# An antibody Fv against a TfoX C-terminal domain-containing protein

Target, a TfoX C-terminal domain-containing protein from Gammaproteobacteria: MHPSQSELLQLKNLGLASVNILHSVGIRSRDDLHRVGPVEAFISIRSRGINASRVLLYALQGALLDVHWNDLDPDLKARLASEADRQLSASRAR

Starting antibody Fv: VH: QVQLVESGGGVVQPGGSLRLSCAASGFTFSGYSMHWVRQVPGKGLEWVAIIRPSGRYQYYADSVQGRFTISRDNSKKTLFLRMNSLRAEDTAVYYCAKDSIRKYAFDYWGQGTLVTVSS VL: DIQMTQSPSTLSASVGDRVTITCRASQGIYKVLAWYQQKPGKAPKLLIYKASNLQSGVPSRFSGSGSGTEFTLTITSLQPEDFATYYCQQEVLYATFGQGTKVEIK

In silico complex, binder last:
């Protein structure tokens, strides 16, 4: 499926670049993103060598919640970042 | 008809190990996150762990981190919880629960299996 | 860690009463809150999801409301089968349960 035809474009925070990245890790729908999880999707993207910032992590969570990433609760952003860091560290150590 | 059936509970001494299983039927098992939730008799519910559909990602409550391992076999439609270094406070009924995709809730639960850790 | 605090811990009521149970989250969880009913010896049963949506097969006397950090479960006319323990639960990031509210006969 071409990224410009993706249902993911209908979600908040996601544009063509983000959708193309999500397709590259096998996420093609809102339901796919929910099944994988926003932290896990972000980790998969980073593991492919894509230099995605934490803004993408927040964008993925916001897309699922129908909330602009900048409007996410600051404590939720901190928790998402912490969990992503924990998973990335666990992957490298073991 | 969705059905979740836990097994593997029993009596074990402190420091011991036990492996719980949850047989799933009536839904596409590989499409859903699965959870373990425990309940000390007469007490409240405590979330224990989640495993994502692929089985690649797992997360644990702080109380069990490093001692318990959640896993799944999608071809056999089975969820597992391996419990090591068991303590008296791990005594509980253990439920498996199916996550939902759009509800953000556990829509189906098993009947539970009792784990007793006593000397 | 998102902490969920229920009040009251125990509630005595009579058949026909209006019952309200409150759940408070330690941080904003939007509307990502579920309510469960549990009777002794049974698994929990989903009542309400996403704060206010009634699960299939649940009587309309049950309702939920709230968003952000404050949520309520209301039973408008308590029936004999409603004497049980009720739990709230967030699923914004993994899951945590409230400590429970036991509704018992007065």
């Amino acid at each position: 499926m071409h990224p410009s035809q993706s249902e993911l474009l209908q979600l908040k925070n996601l544009g063509l670049a983000s959708v193309n990245i999500l397709h590259s890790v096998g996420i093609r729908s809102r339901d796919d993103l929910h099944r994988v999880g926003p932290v896990e999707a972000f980790i998969s993207i980073r593991s492919r060598g894509i230099n995605a910032s934490r803004v993408l992590l927040y964008a993925l969570q916001g897309a699922l919640l129908d909330v602009h990433w900048n409007d996410l609760d600051p404590d939720l952003k901190a928790r998402l970042a912490s969990e992503a860091d924990r998973q990335l560290s666990a992957s490298r150590a073991r | 008809q969705v059905q979740l059936v836990e097994s593997g509970g029993g009596v074990v001494q402190p420091g011991g190990s036990l492996r719980l299983s949850c047989a799933a039927s009536g839904f596409t098992f590989s499409g859903y996150s699965m959870h373990w939730v425990r309940q000390v008799p007469g007490k409240g519910l405590e979330w224990v762990a989640i495993i994502r559909p692929s089985g690649r990602y797992q997360y644990y409550a702080d109380s069990v981190q490093g001692r318990f391992t959640i896993s799944r076999d999608n071809s056999k439609k089975t969820l597992f919880l391996r419990m090591n270094s068991l303590r008296a406070e791990d005594t509980a009924v253990y439920y498996c629960a199916k996550d939902s995709i759009r509800k953000y809730a556990f829509d189906y639960w098993g009947q539970g299996t009792l784990v007793t850790v006593s000397s | 860690d998102i902490q969920m605090t229920q009040s009251p811990s125990t509630l005595s009521a009579s058949v026909g009463d209006r019952v309200t149970i409150t759940c408070r989250a330690s941080q904003g969880i939007y509307k990502v809150l579920a309510w469960y009913q549990q009777k002794p010896g049974k698994a929990p049963k989903l009542l309400i999801y996403k704060a206010s949506n009634l699960q299939s097969g649940v009587p309309s006397r049950f309702s939920g409301s709230g968003s952000g950090t404050e949520f309520t479960l209301t039973i408008t006319s308590l029936q004999p089968e409603d004497f049980a323990t009720y739990y709230c639960q967030q699923e914004v990031l993994y899951a945590t349960f409230g400590q429970g509210t036991k509704v018992e006969i007065k």

The target site is mostly helical. One stretch, from R30 to S44, mixes charged side chains with H34 and several nonpolar ones. Another presents hydrophobic L64, L65 and V67. Beyond loop residue D73, a helix carries D75, L76, R79, L80, E83 and Q87.

Antibody residues are marked HC (heavy chain) or LC (light chain) and numbered sequentially along each chain. Each step is made on the baseline, the best design so far, and compared with it. All structures and binding effects here are computed predictions, not measurements.

## The third CDR loops and their neighbors

What happens when HC I101T puts a smaller, polar side chain in CDR-H3? Computed binding goes down. Isoleucine lies against target D31 and R35, and threonine gives up both contacts while keeping the backbone hydrogen bond to target H34. HC G31 also loses its bond to target R35. A new bond from HC Y104 to target R30 apparently does not compensate.

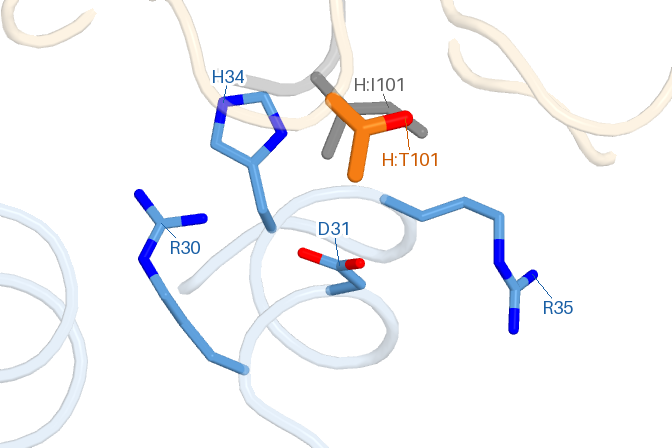
HC I101T near target R30, D31, H34 and R35, with the old side chain gray, the new one orange and target residues blue. Here and below, any dashes link polar atoms that lie close in one sampled model; only those that persist from model to model count as bonds in the text.

How does LC L93V, which shortens a side chain in CDR-L3, fare? The calculation disfavors it. Both residues rest on target R79, though valine probably covers less of it. Elsewhere, LC Y94 gains a hydrogen bond to target E83, and the HC Q58 backbone loses one to target Q87, so the cause is uncertain.

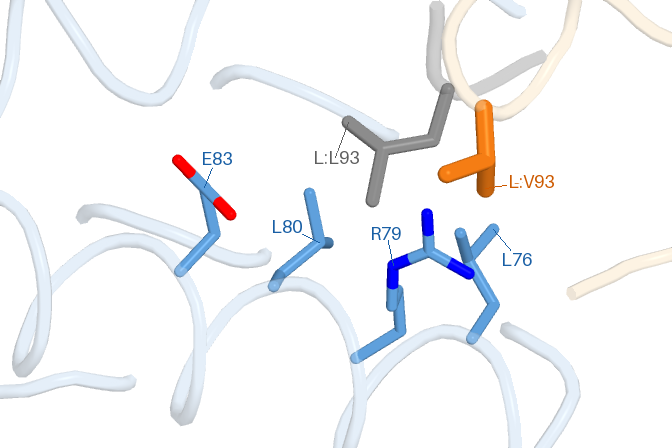
LC L93V beside target L76, R79, L80 and E83.

What follows from HC R52H in CDR-H2? The modelled interface deteriorates sharply. Arginine lies against target E40 and forms a salt bridge with it, whereas the variant cannot be placed reliably on the target. Histidine is shorter and mostly neutral, so it probably cannot maintain that pairing.

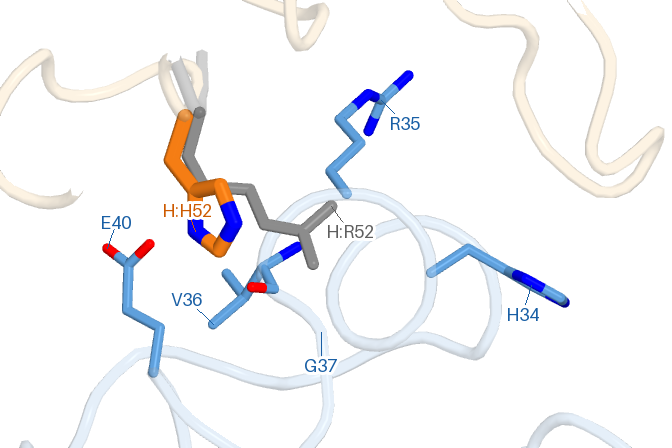
HC R52H with target H34, R35, V36, G37 and E40.

What does an aromatic ring in CDR-H3, HC S100F, do? It is predicted to impair binding. Serine only grazes target H34, and phenylalanine finds no lasting partner. HC R102 settles against target D31 and H34, but backbone hydrogen bonds from HC I101 to target H34 and from HC Q58 to target Q87 disappear, as does LC Y30's contact with target L76. The bulk may shift the loop.

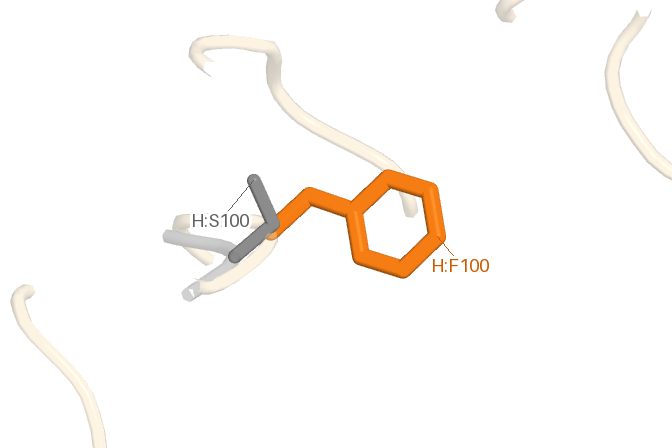
HC S100F, with no target residue close enough to draw.

## CDR-L1 and the heavy-chain loops

What is the effect of a positive charge in CDR-L1, LC Y30R? Computed binding drops steeply. Tyrosine covers target L65, V67 and L76 and hydrogen-bonds to the target D73 backbone. With arginine, no dependable model of the complex emerges. A likely reason is the cost of burying a charge against this hydrophobic patch.

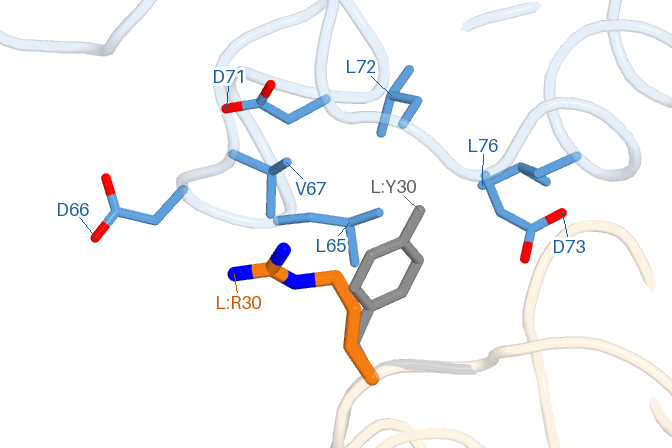
LC Y30R laid onto the baseline's pose, near target L65, V67, D73 and L76.

How does CDR-H2 respond to HC P53S? Computed binding is about unchanged, and the baseline keeps proline. Serine rests on target R35 as proline does, suggesting that the rigid ring is not essential to this contact.

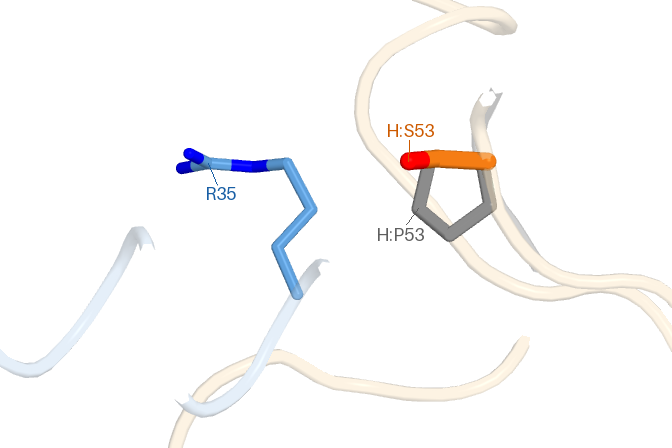
HC P53S next to target R35.

What comes of removing a CDR-H3 charge with HC R102Q? The modelled interface deteriorates. Arginine forms a salt bridge with target D31 while sitting close to the like-charged target R30. Glutamine removes that repulsion but offers D31 only a hydrogen bond. The salt bridge seems to be worth more than the repulsion costs.

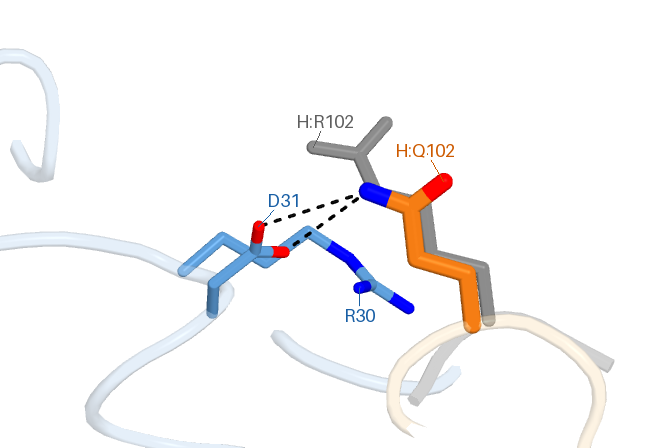
HC R102Q beside target R30 and D31.

What about a smaller ring in the same loop, HC Y104H? The calculation rates it about level with the baseline, which stays. Tyrosine leans on target H34 and hydrogen-bonds to the target L64 backbone, while histidine merely brushes target H34, L64 and L65. New packing between HC R102 and target H34 may offset the loss, although HC R56 also comes near the like-charged target R94.

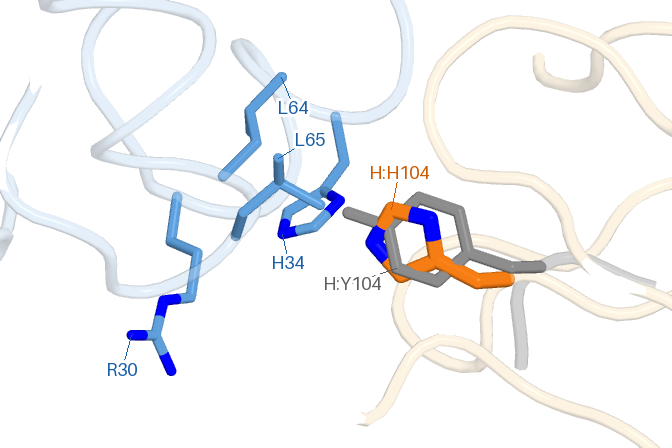
HC Y104H among target R30, H34, L64 and L65.

## Across both chains

What happens when HC G31E in CDR-H1 is paired with HC R52F in CDR-H2? The pair is strongly disfavored by the calculation. In the baseline, the glycine backbone bonds to target R35 and the arginine pairs with target E40. The variant has no trustworthy placement. Losing the salt bridge is a plausible cause, given HC R52H, but the glutamate's share cannot be separated.

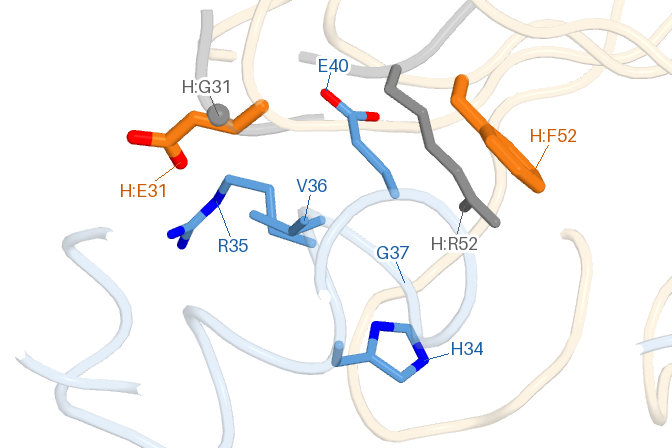
HC R52F and HC G31E with target H34, R35, V36, G37 and E40.

How do HC Y59N in CDR-H2 and LC V92F in CDR-L3 fare together? Computed binding goes down. HC Y59 hydrogen-bonds to target E40 and lies against E40 and Q87, whereas asparagine only skims target E83 and R86. LC F92 keeps valine's contact with target L76, adding target L65 and a backbone bond to target R79.

CDR-H2 picks up other contacts, but HC R52 no longer packs against target E40, nor LC Y94 against target E83. The losses appear to dominate, though neither substitution can be blamed alone.

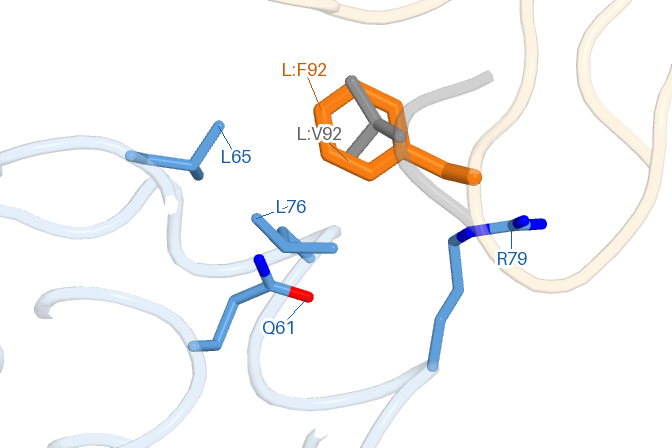
LC V92F near target Q61, L65, L76 and R79.

What does a branched hydrophobic residue in CDR-H2, HC P53L, do? It is predicted to impair binding severely. Proline sits against target R35, and the leucine variant yields no reliable pose. Since serine is tolerated, leucine's particular shape may be the trouble, but there are no contacts to confirm this.

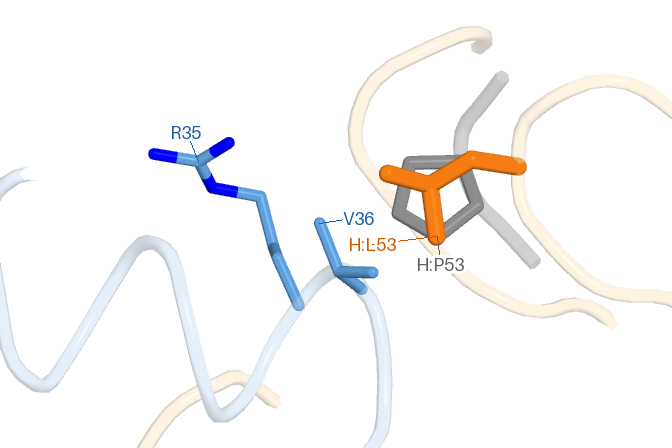
HC P53L beside target R35 and V36.

What if HC Y104N removes a CDR-H3 ring altogether? Computed binding stays about the same, and tyrosine is retained. Asparagine loses the contacts with target H34 and L64, while LC Y94 gains a hydrogen bond to target E83. Together with the histidine result, this suggests that the tyrosine contributes less than its contacts imply.

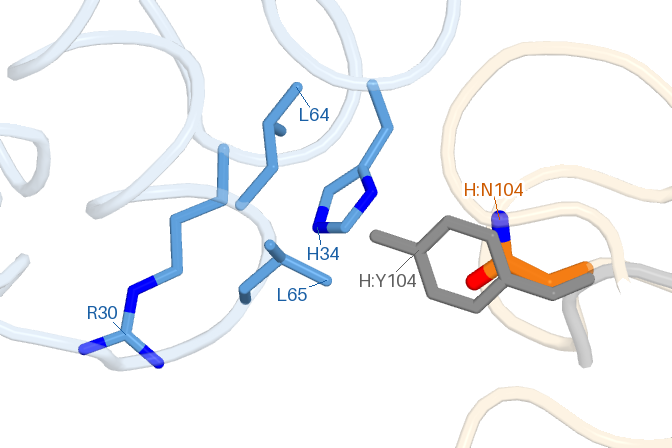
HC Y104N with target R30, H34, L64 and L65.

## CDR-L1 and the surface around target D73

What results from an aromatic ring in CDR-L1, LC Q27F? The modelled interface improves, and this variant becomes the baseline. Glutamine touches only target D75, while phenylalanine spreads over target D73, D75 and L76. The broader packing probably outweighs the loss of LC Y30's contact with target L76. Farther away, HC Y104 gains a hydrogen bond to target R30, and HC G31 loses its bond to target R35.

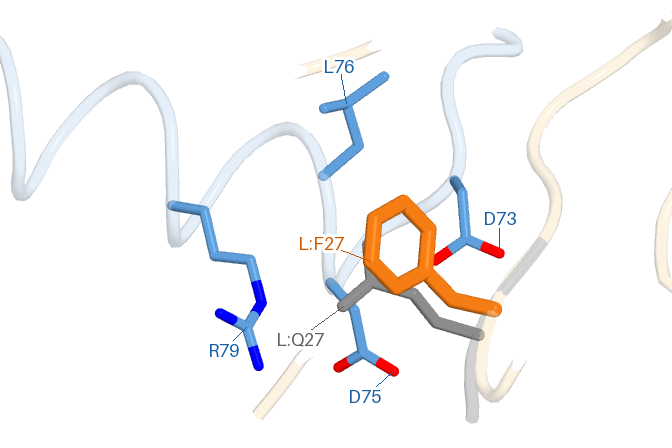
LC Q27F against target D73, D75, L76 and R79.

With LC F27 in place, what does nearby LC Y30V do? Computed binding goes up, and valine joins the baseline. It keeps the contact with target V67 but gives up target L65 and the bond to the target D73 backbone. LC F27 also leaves D73. Meanwhile, HC Y104 reaches target L65, and LC Y94 bonds to target Q87. A compact nonpolar residue may suit this patch while letting other loops settle, although the local contacts alone do not explain the gain.

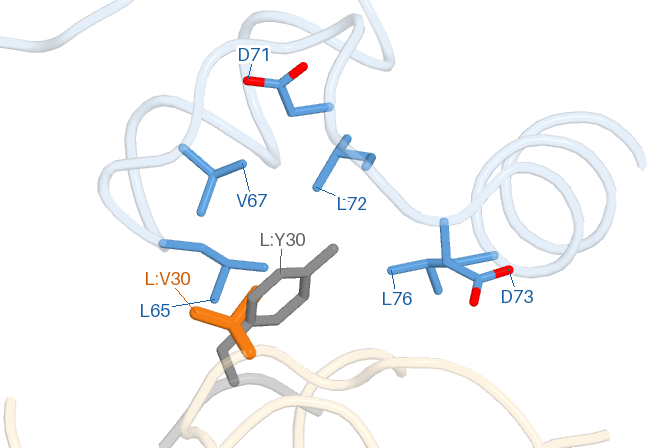
LC Y30V near target L65, V67, D73 and L76.

What happens if LC F27Q now restores the original glutamine? The modelled interface deteriorates greatly. Either residue touches target D75, and LC Y94 loses its bond to target Q87. So small a contact change hardly accounts for the drop, but phenylalanine is now preferred to glutamine with either tyrosine or valine at LC position 30.

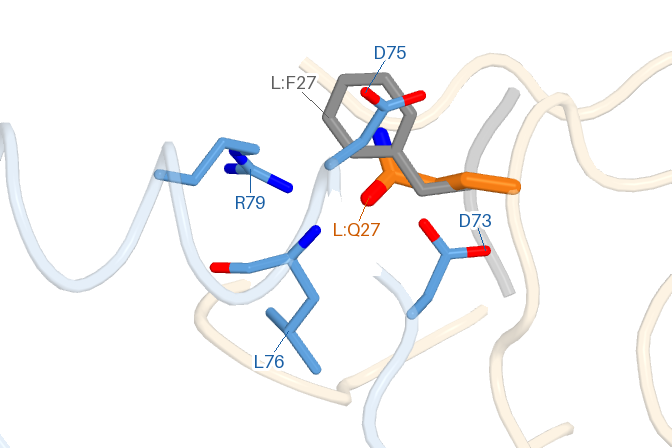
LC F27Q with target D73, D75, L76 and R79.

## CDR-H2 and the light-chain loops

What does adding a positive charge to CDR-H2 with HC Q58K do? Predicted binding hardly moves, and glutamine stays. In the current baseline this position has no consistent contact with the target, and lysine makes none either, which probably explains the indifference.

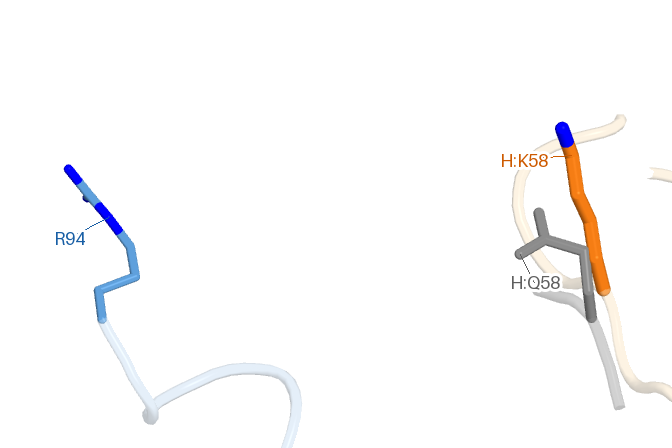
HC Q58K with target R94.

How does LC F27Y in CDR-L1 combine with LC Y94E in CDR-L3? Computed binding falls sharply. LC Y27 extends from target D75 to D73, L76 and R79, hydrogen-bonding to the last. LC E94 forms a salt bridge with target R79 but abandons tyrosine's packing on target E83 and its bond to target Q87.

Backbone bonds from HC I101 to target R30 and from LC V92 to target Q61 also vanish, along with HC Y104's contact with target L65. An acid near target E83 may be unfavorable, but this step isolates neither substitution.

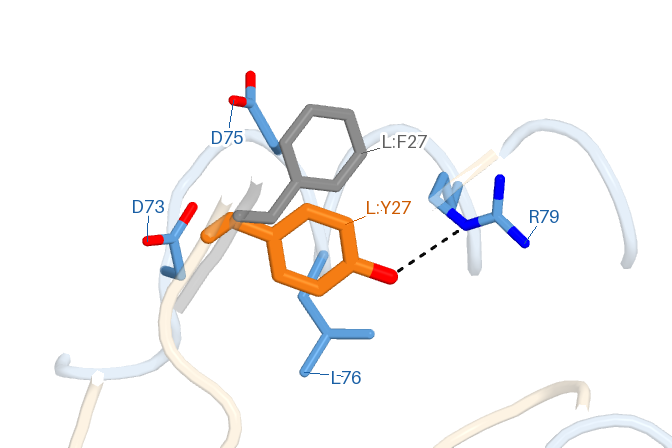
LC F27Y beside target D73, D75, L76 and R79.

What comes of HC P53F in CDR-H2 together with LC L93F in CDR-L3? The pair is favored by the calculation, and both enter the baseline. HC F53 keeps target R35 and adds V36. LC F93 keeps target R79 and L80 and adds L76 and E83. Nearby, LC F27 regains target D73, LC V92 reaches target L65, and the LC D1 backbone bonds to target R79.

HC R102 moves away from the like-charged target R30, while HC Y104 loses target L65 and LC Y94 its bond to target Q87. Flat rings may cover these helical surfaces well, but neither substitution can be credited alone.

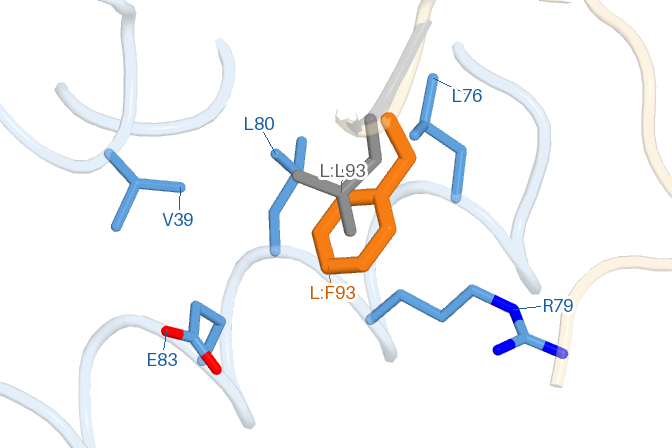
LC L93F among target V39, L76, R79, L80 and E83.

## The whole interface

The best design carries HC P53F with LC Q27F, Y30V and L93F. Its interface is modelled with confidence, and its predicted binding is far better than that of the starting Fv.

Final sequence: VH: QVQLVESGGGVVQPGGSLRLSCAASGFTFSGYSMHWVRQVPGKGLEWVAIIRFSGRYQYYADSVQGRFTISRDNSKKTLFLRMNSLRAEDTAVYYCAKDSIRKYAFDYWGQGTLVTVSS VL: DIQMTQSPSTLSASVGDRVTITCRASFGIVKVLAWYQQKPGKAPKLLIYKASNLQSGVPSRFSGSGSGTEFTLTITSLQPEDFATYYCQQEVFYATFGQGTKVEIK

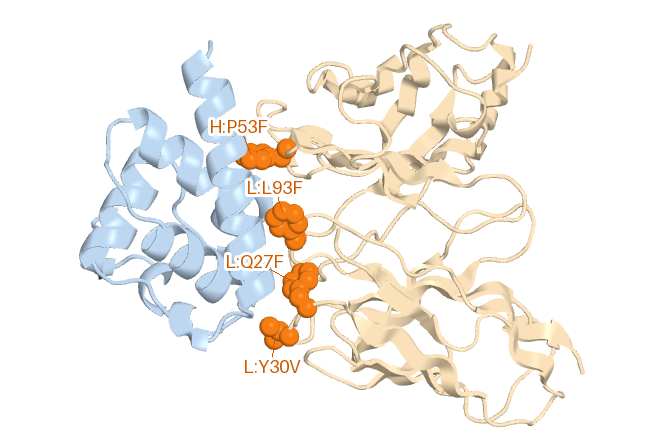
The final complex, with the target pale blue, the binder pale orange and side chains that differ from the start as orange spheres.

## What this target wants from a binder

On the heavy chain, the predictions favor arginines facing the target's acids, with HC R52 at target E40 and HC R102 at target D31. They also prefer isoleucine to threonine at HC position 101. HC positions 58 and 104 tolerate the replacements tried.

On the light chain, they favor nonpolar packing: LC F27 over target D73, D75 and L76, and compact LC V30 at target L65 and V67. LC F93 along the helix bearing target R79 is favored together with HC F53 at target R35 and V36. HC Y59 and LC Y94 appear worth keeping near target E40 and E83, though that evidence also comes from paired substitutions.

The predictions argue against removing either salt-bridging arginine, placing arginine at LC position 30, shortening LC position 93 to valine, or adding phenylalanine at HC position 100. At HC position 53, size alone is a poor guide, since serine is tolerated and phenylalanine belongs to the best design, yet leucine is strongly disfavored.